# Side-chain preferences of a minibinder against a Spirochaetaceae thioredoxin

The surface covered by the binder comprised a helix near the target's C terminus and neighbouring strand and loop residues, a patch of mixed charged and hydrophobic character. The target was a thiol reductase thioredoxin from Spirochaetaceae, and the design was a helical minibinder of 93 residues.

Target sequence: MISLKNLEEAERLISENPMALLYLSRPDCGVCTAIRPKVEGLLKEYPRIRAGYVDLDQIPEAAGRFSVYTIPAILVYAEGKETVREARYISLDDLETRIARPYRFLFS

Starting binder sequence: NLSDADDEEILARVQKAMKELGEPPAAVRYLRAFIIIASSKVDPAADLPLEERLQMIDQLGEEYREDMRKKGVSDKMLDKIVEIIKDQLRKNN

The predicted pose of the binder on its target:
Amino acid sequence: MISLKNLEEAERLISENPMALLYLSRPDCGVCTAIRPKVEGLLKEYPRIRAGYVDLDQIPEAAGRFSVYTIPAILVYAEGKETVREARYISLDDLETRIARPYRFLFS
Amino acid sequence: NLSDADDEEILARVQKAMKELGEPPAAVRYLRAFIIIASSKVDPAADLPLEERLQMIDQLGEEYREDMRKKGVSDKMLDKIVEIIKDQLRKNN
């Protein structure tokens, strides 16, 4: 998972990849810290998804741009369009269910 | 509702229509993305009446029309994929 430096890098990740994932968090969020390695583990099974980490302390304008007001949040994009939005109580099983179908469709 | 099998059947019909309409083969990637987005909209709305779900697909087509034109997708092809998806929804209900 790549640590994004600014909003422009997040927009390029979304626009330049067939499938992209944003993980929105803050360093002082204990739940975010606990969930992050589980999300990274899941992404090993989906290597064609380009994933970026958004630190909302470093990139505060991302909250408004992506309409994220609860963390942790996961946004998934297909061809630049948002297809998955999960926040607060993220189920890794539900997340995988929602990404597996478009992943197979795009990359098979 | 649309399933994985429906996605593949829709894509096969789209590719046939692309050949018939003379659409460039490179456009298939954008039409494939449209199928994903349409499925993502109608699956959570499965409790709505069929007519409302069909209207969601019509609205999605109009929302994406200008973007598709910029990507080289003709209006005829966009209209066709909208009808293919709607036909699949009708068959499932």

All structures and effects on binding were computed rather than measured. Each variant was made from, and compared with, the best design at that point, termed the reference.

## Helices 1 and 2 against the target helix

Mutation of E to Y at position 8, in binder helix 1, was predicted to be neutral for binding. Both side chains rested against target F105, and the aromatic ring brought no evident advantage in this background. E8 was retained.

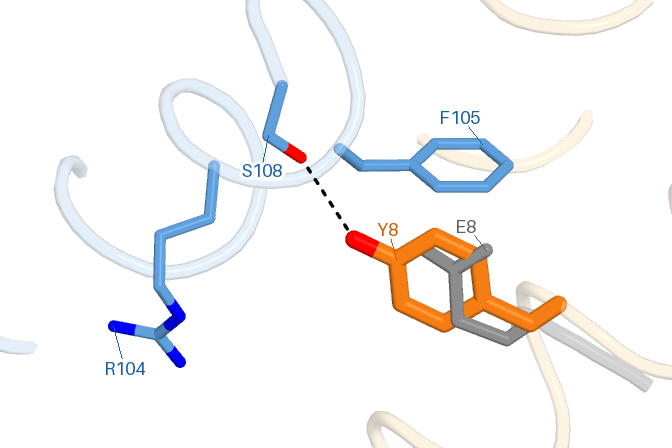
E (gray) to Y (orange) at position 8, with target R104, F105 and S108 in blue. Only one of the repeated predictions is pictured each time, with dashes for its possible hydrogen bonds; the description keeps to bonds found in a majority of the models.

For the variant combining I to R at position 36 with D to G at position 47, predicted affinity fell sharply. I36, in helix 2, had lain against target P102, F105 and L106, whereas the loop residue D47 had no persistent target contact. The variant could not be placed reliably and was discarded, leaving the two effects unseparated.

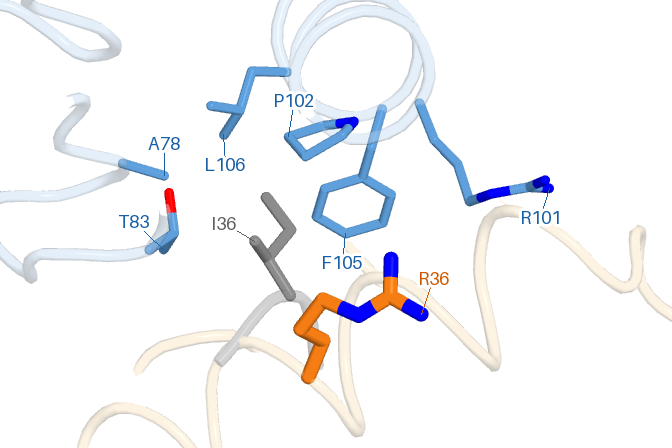
I to R at position 36, near target P102, F105 and L106.

Applied to the starting binder, D to E at position 7 was predicted to be detrimental. D7, in helix 1, had formed a salt bridge with target R101 while touching target F105. No dependable arrangement emerged for E7, suggesting that the extra methylene group disturbed this geometry despite conserving the charge. D7 was kept.

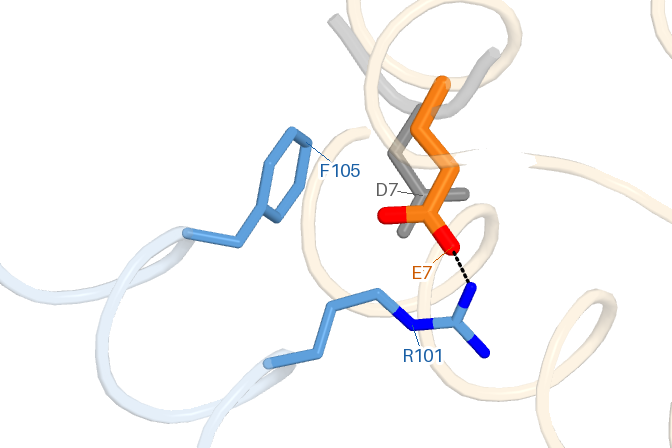
D to E at position 7, with target R101 and F105.

Our model estimated that I to R at position 36, on its own, greatly diminished binding. The complex was again poorly defined, so the arginine sufficed for a large loss without the change at position 47. A long, charged side chain probably suited neither the nonpolar surface of target P102, F105 and L106 nor the positive charge of nearby target R101. The mutation was rejected.

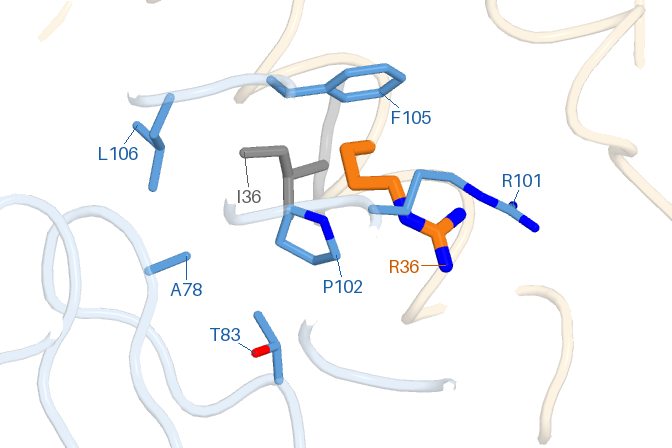
I to R at position 36, with target R101, P102, F105 and L106.

## The N-terminal segment and the face of helix 2

The variant with D to E at position 4 was expected to bind more tightly, and it became the reference. At the start of helix 1, D4 had formed salt bridges with target R101 and R104. E4 still lay against the former but paired only with the latter. Its longer reach may have allowed a better-placed ion pair, although the contacts alone did not establish this.

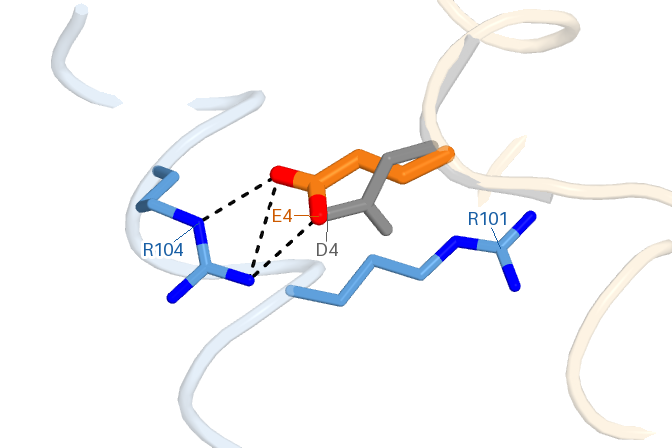
D to E at position 4, with target R101 and R104.

Together, S to D at position 3 and I to F at position 36 amounted to a large predicted downgrade and were not adopted. S3, in the N-terminal loop, had made a backbone hydrogen bond to target R101, which D3 only grazed. F36 kept the contacts of isoleucine with target T83, P102 and F105, but exchanged target A78 and L106 for R101.

Elsewhere, salt bridges from binder D43 and D67 to target R101 and K81, respectively, disappeared, as did the contact of binder R32 with target F105. New contacts from binder R29, Y30 and R32 did not compensate. Either mutation could have caused the loss.

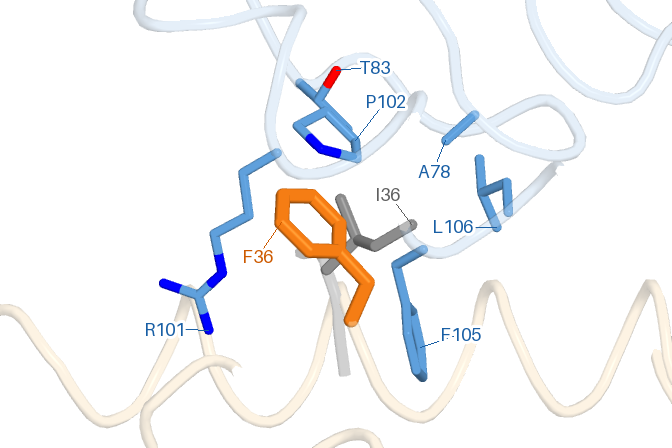
I to F at position 36, with target A78, T83, R101, P102, F105 and L106.

With Y to F at position 30, in helix 2, computed affinity stayed about level and the reference was unchanged. Y30 had only brushed target E79, and F30 made no lasting contact, implying that the hydroxyl contributed little.

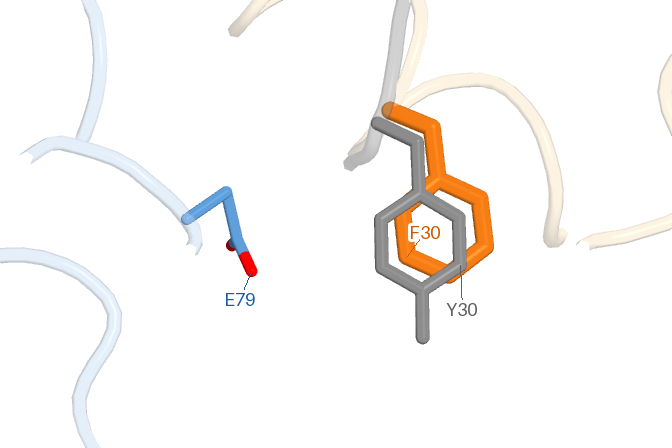
Y to F at position 30, with target E79.

## Around target R101 and R104

S to F at position 3 was predicted to be neutral and was not carried forward. The hydrogen bond to target R101 persisted. Because it involved the binder's backbone, it could apparently accommodate a much larger side chain, though it had been absent from the double mutant containing D3.

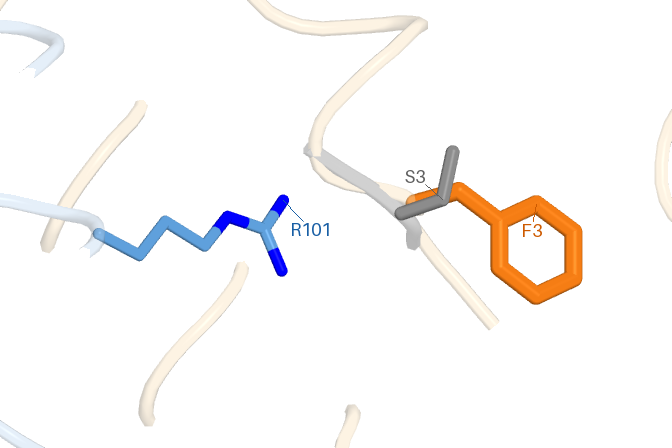
S to F at position 3, with target R101.

Our model estimated that D to N at position 43, in helix 2, boosted binding, and this variant became the reference. D43 had formed a salt bridge with target R101, whereas the neutral amide scarcely reached it. Binder Y30 gained contact with target E79, and binder I36 lost contact with target A78 and L106. These changes did not readily explain the gain; possibly a second carboxylate was unfavorable near an arginine also approached by binder D7.

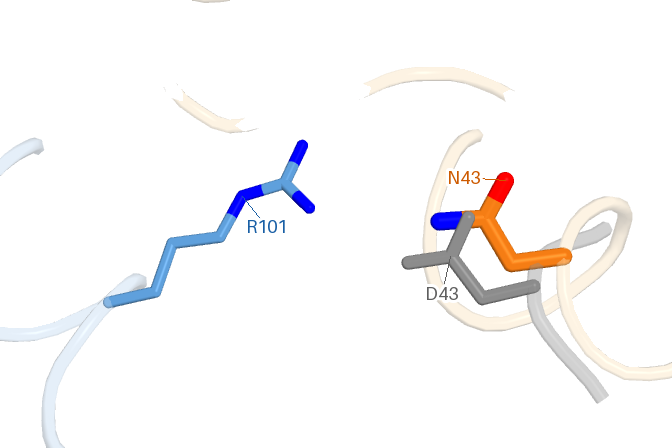
D to N at position 43, with target R101.

The variant with L to W at position 2 was expected to bind far more weakly and was discarded. The loop kept its backbone hydrogen bond to target R101, but binder S39 lost its hydrogen bond to that residue, while binder I36 regained target L106. The bulky indole may have perturbed the surroundings of the arginine, although these modest changes did not account for so large an effect.

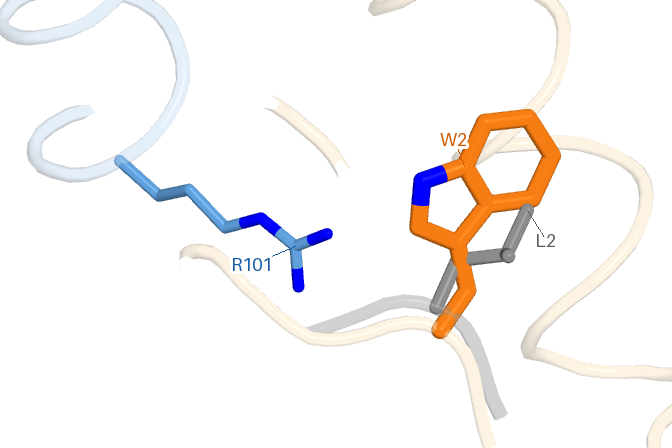
L to W at position 2, with target R101.

Reverting E to D at position 4 was a large downgrade to modelled binding, so E4 stayed. Glutamate had lain along target R101 and paired with target R104, whereas aspartate now yielded no reliable complex. This agreed with the earlier preference for the longer acid. Since D4 had supported a defined interface in the starting design, reach may have mattered more once N43 was present.

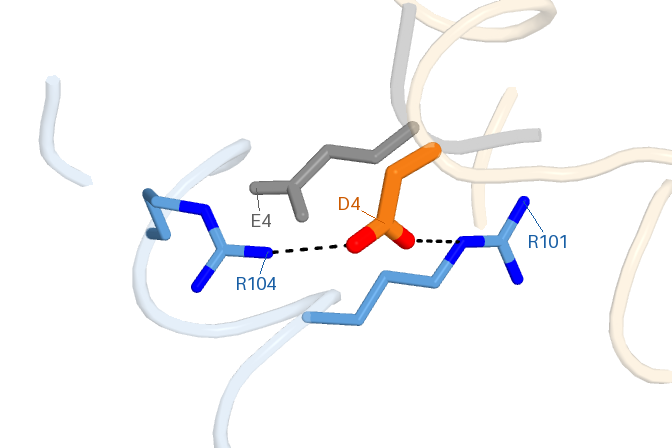
E to D at position 4, with target R101 and R104.

## The target helix and the adjoining strand and loop

For I to Y at position 35, in helix 2, predicted affinity dropped steeply. I35 had sat against target F105, and the tyrosine variant had no well-defined placement. The larger, more polar ring probably did not fit the space beside that phenylalanine. I35 was retained.

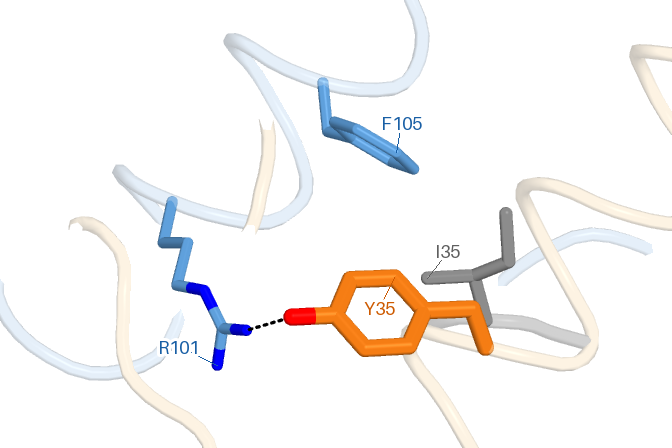
I to Y at position 35, with target R101 and F105.

Applied to the reference, E to Q at position 4 was predicted to be strongly detrimental and was rejected. Glutamine preserved the approximate length of glutamate but lacked the charge for a salt bridge with target R104, and the binding arrangement became uncertain. Taken with the aspartate comparisons, this suggested that both charge and reach were needed.

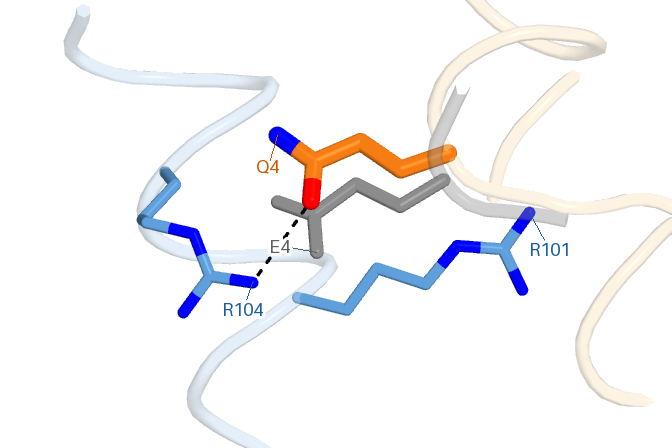
E to Q at position 4, with target R101 and R104.

Our model estimated that A to F at position 33, in helix 2, diminished binding. F33 kept the contacts of alanine with target A78 and E79 and also reached target F105, but the binder shifted. Binder R29, I36 and I37 gained contacts with target F105, R101 and T83, respectively. Meanwhile, binder D7 and E8 left target F105, and binder S3 lost its backbone hydrogen bond to target R101. The ring appeared to add packing along helix 2 at the expense of the N-terminal region, and alanine was kept.

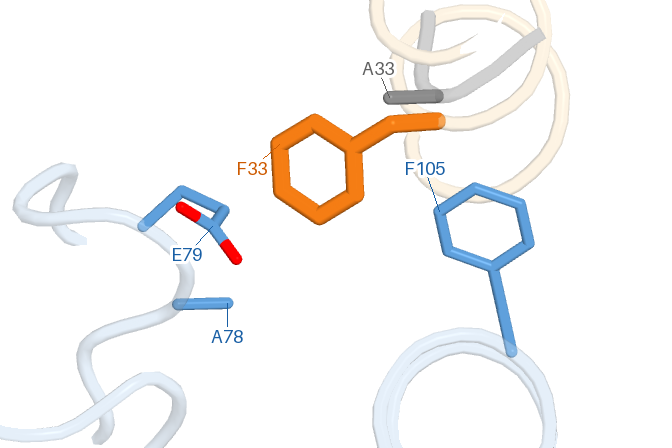
A to F at position 33, with the old binder superposed on the new pose and target A78, E79 and F105 shown.

## Helix 1 and the periphery of the interface

The variant with E to T at position 52, in helix 3, was expected to bind about as tightly as the reference and was not adopted. Neither residue engaged the target consistently, which plausibly explained the tolerance of a change in both charge and shape.

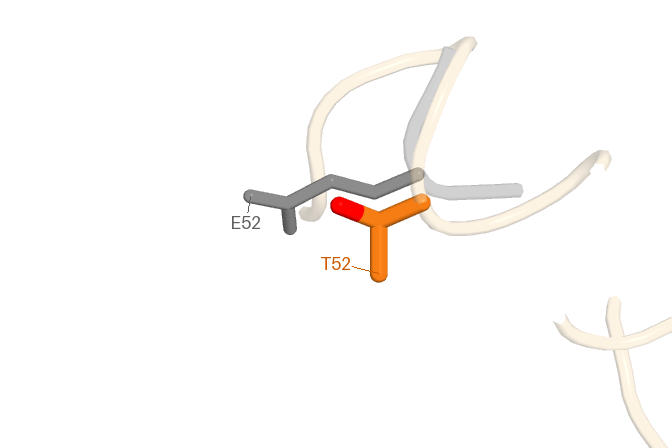
E to T at position 52, with no target residue close enough to be drawn.

The combination of E to Y at position 8 and Q to E at position 15 was a predicted upgrade and became the reference. Y8 lay against target F105, as E8 had. Position 15, farther along helix 1, made no stable target contact before or after, and binder S39 lost its hydrogen bond to target R101. Aromatic packing or longer-range electrostatics might have helped. However, Y8 alone had been neutral in the starting background and E15 was not tested alone, so neither could be credited.

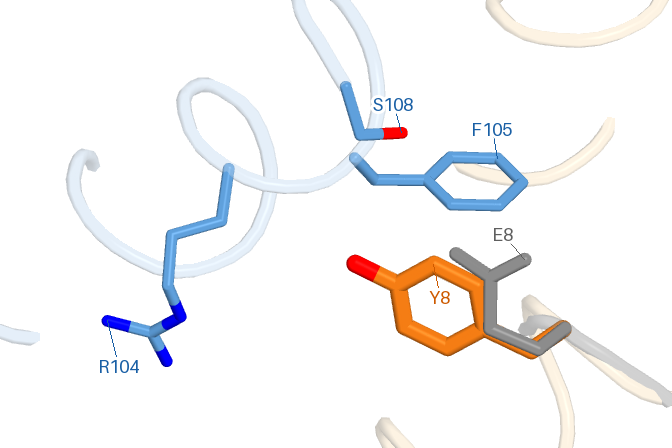
E to Y at position 8, with target R104, F105 and S108.

For Y to F at position 30 in this new background, modelled affinity again stayed about level, and tyrosine was kept. Both rings now rested against target E79, consistent with a contact that did not depend on the hydroxyl.

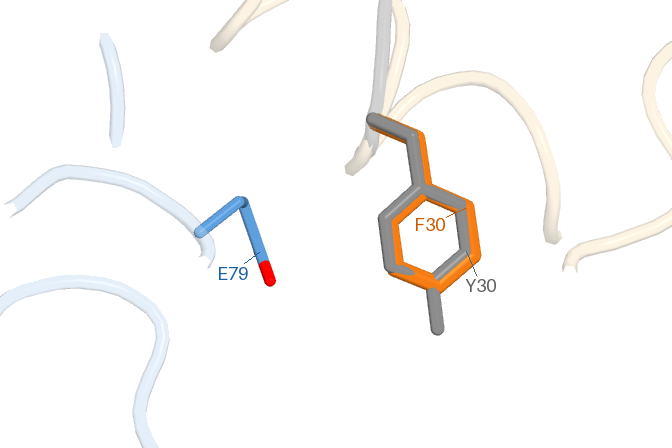
Y to F at position 30, beside target E79.

## The interface as a whole

The best design carried D to E at position 4, E to Y at position 8, Q to E at position 15 and D to N at position 43. It was predicted to bind far better than the starting design, and its interface was modelled with confidence.

Final binder sequence: NLSEADDYEILARVEKAMKELGEPPAAVRYLRAFIIIASSKVNPAADLPLEERLQMIDQLGEEYREDMRKKGVSDKMLDKIVEIIKDQLRKNN

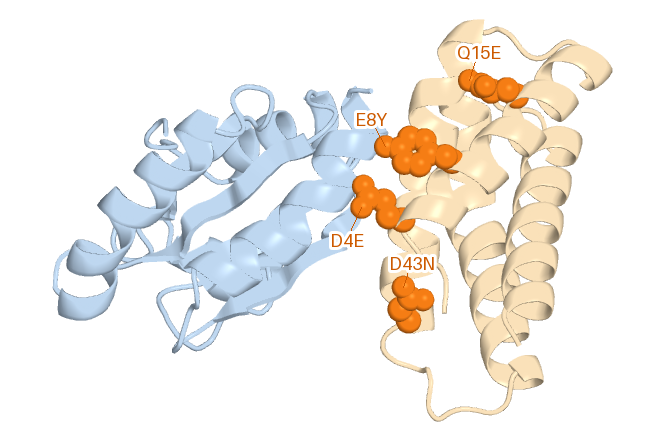
The final complex, with the target in pale blue, the binder in pale orange and side chains differing from the start as orange spheres.

At target R101 and R104, the predictions favored acids of particular lengths: glutamate at binder position 4 and aspartate at position 7, supported by backbone hydrogen bonds from positions 2 and 3. At position 43, neutral asparagine was preferred to a further acid. Target F105 was surrounded by binder D7, Y8, L11, R32, I35 and I36, with isoleucine favored over the alternatives tried at positions 35 and 36. Y8 formed part of a gain only alongside E15.

Beside target A78 and E79, the predictions favored a small residue at position 33 and accepted either ring at position 30. Binder R29 paired with target E79, and binder I37 and Y64 lay against target K81, but these were not varied. The changes to avoid were a positive charge at position 36, bulky aromatics at positions 2, 33 and 35, a longer acid at position 7, and a shorter or uncharged side chain at position 4.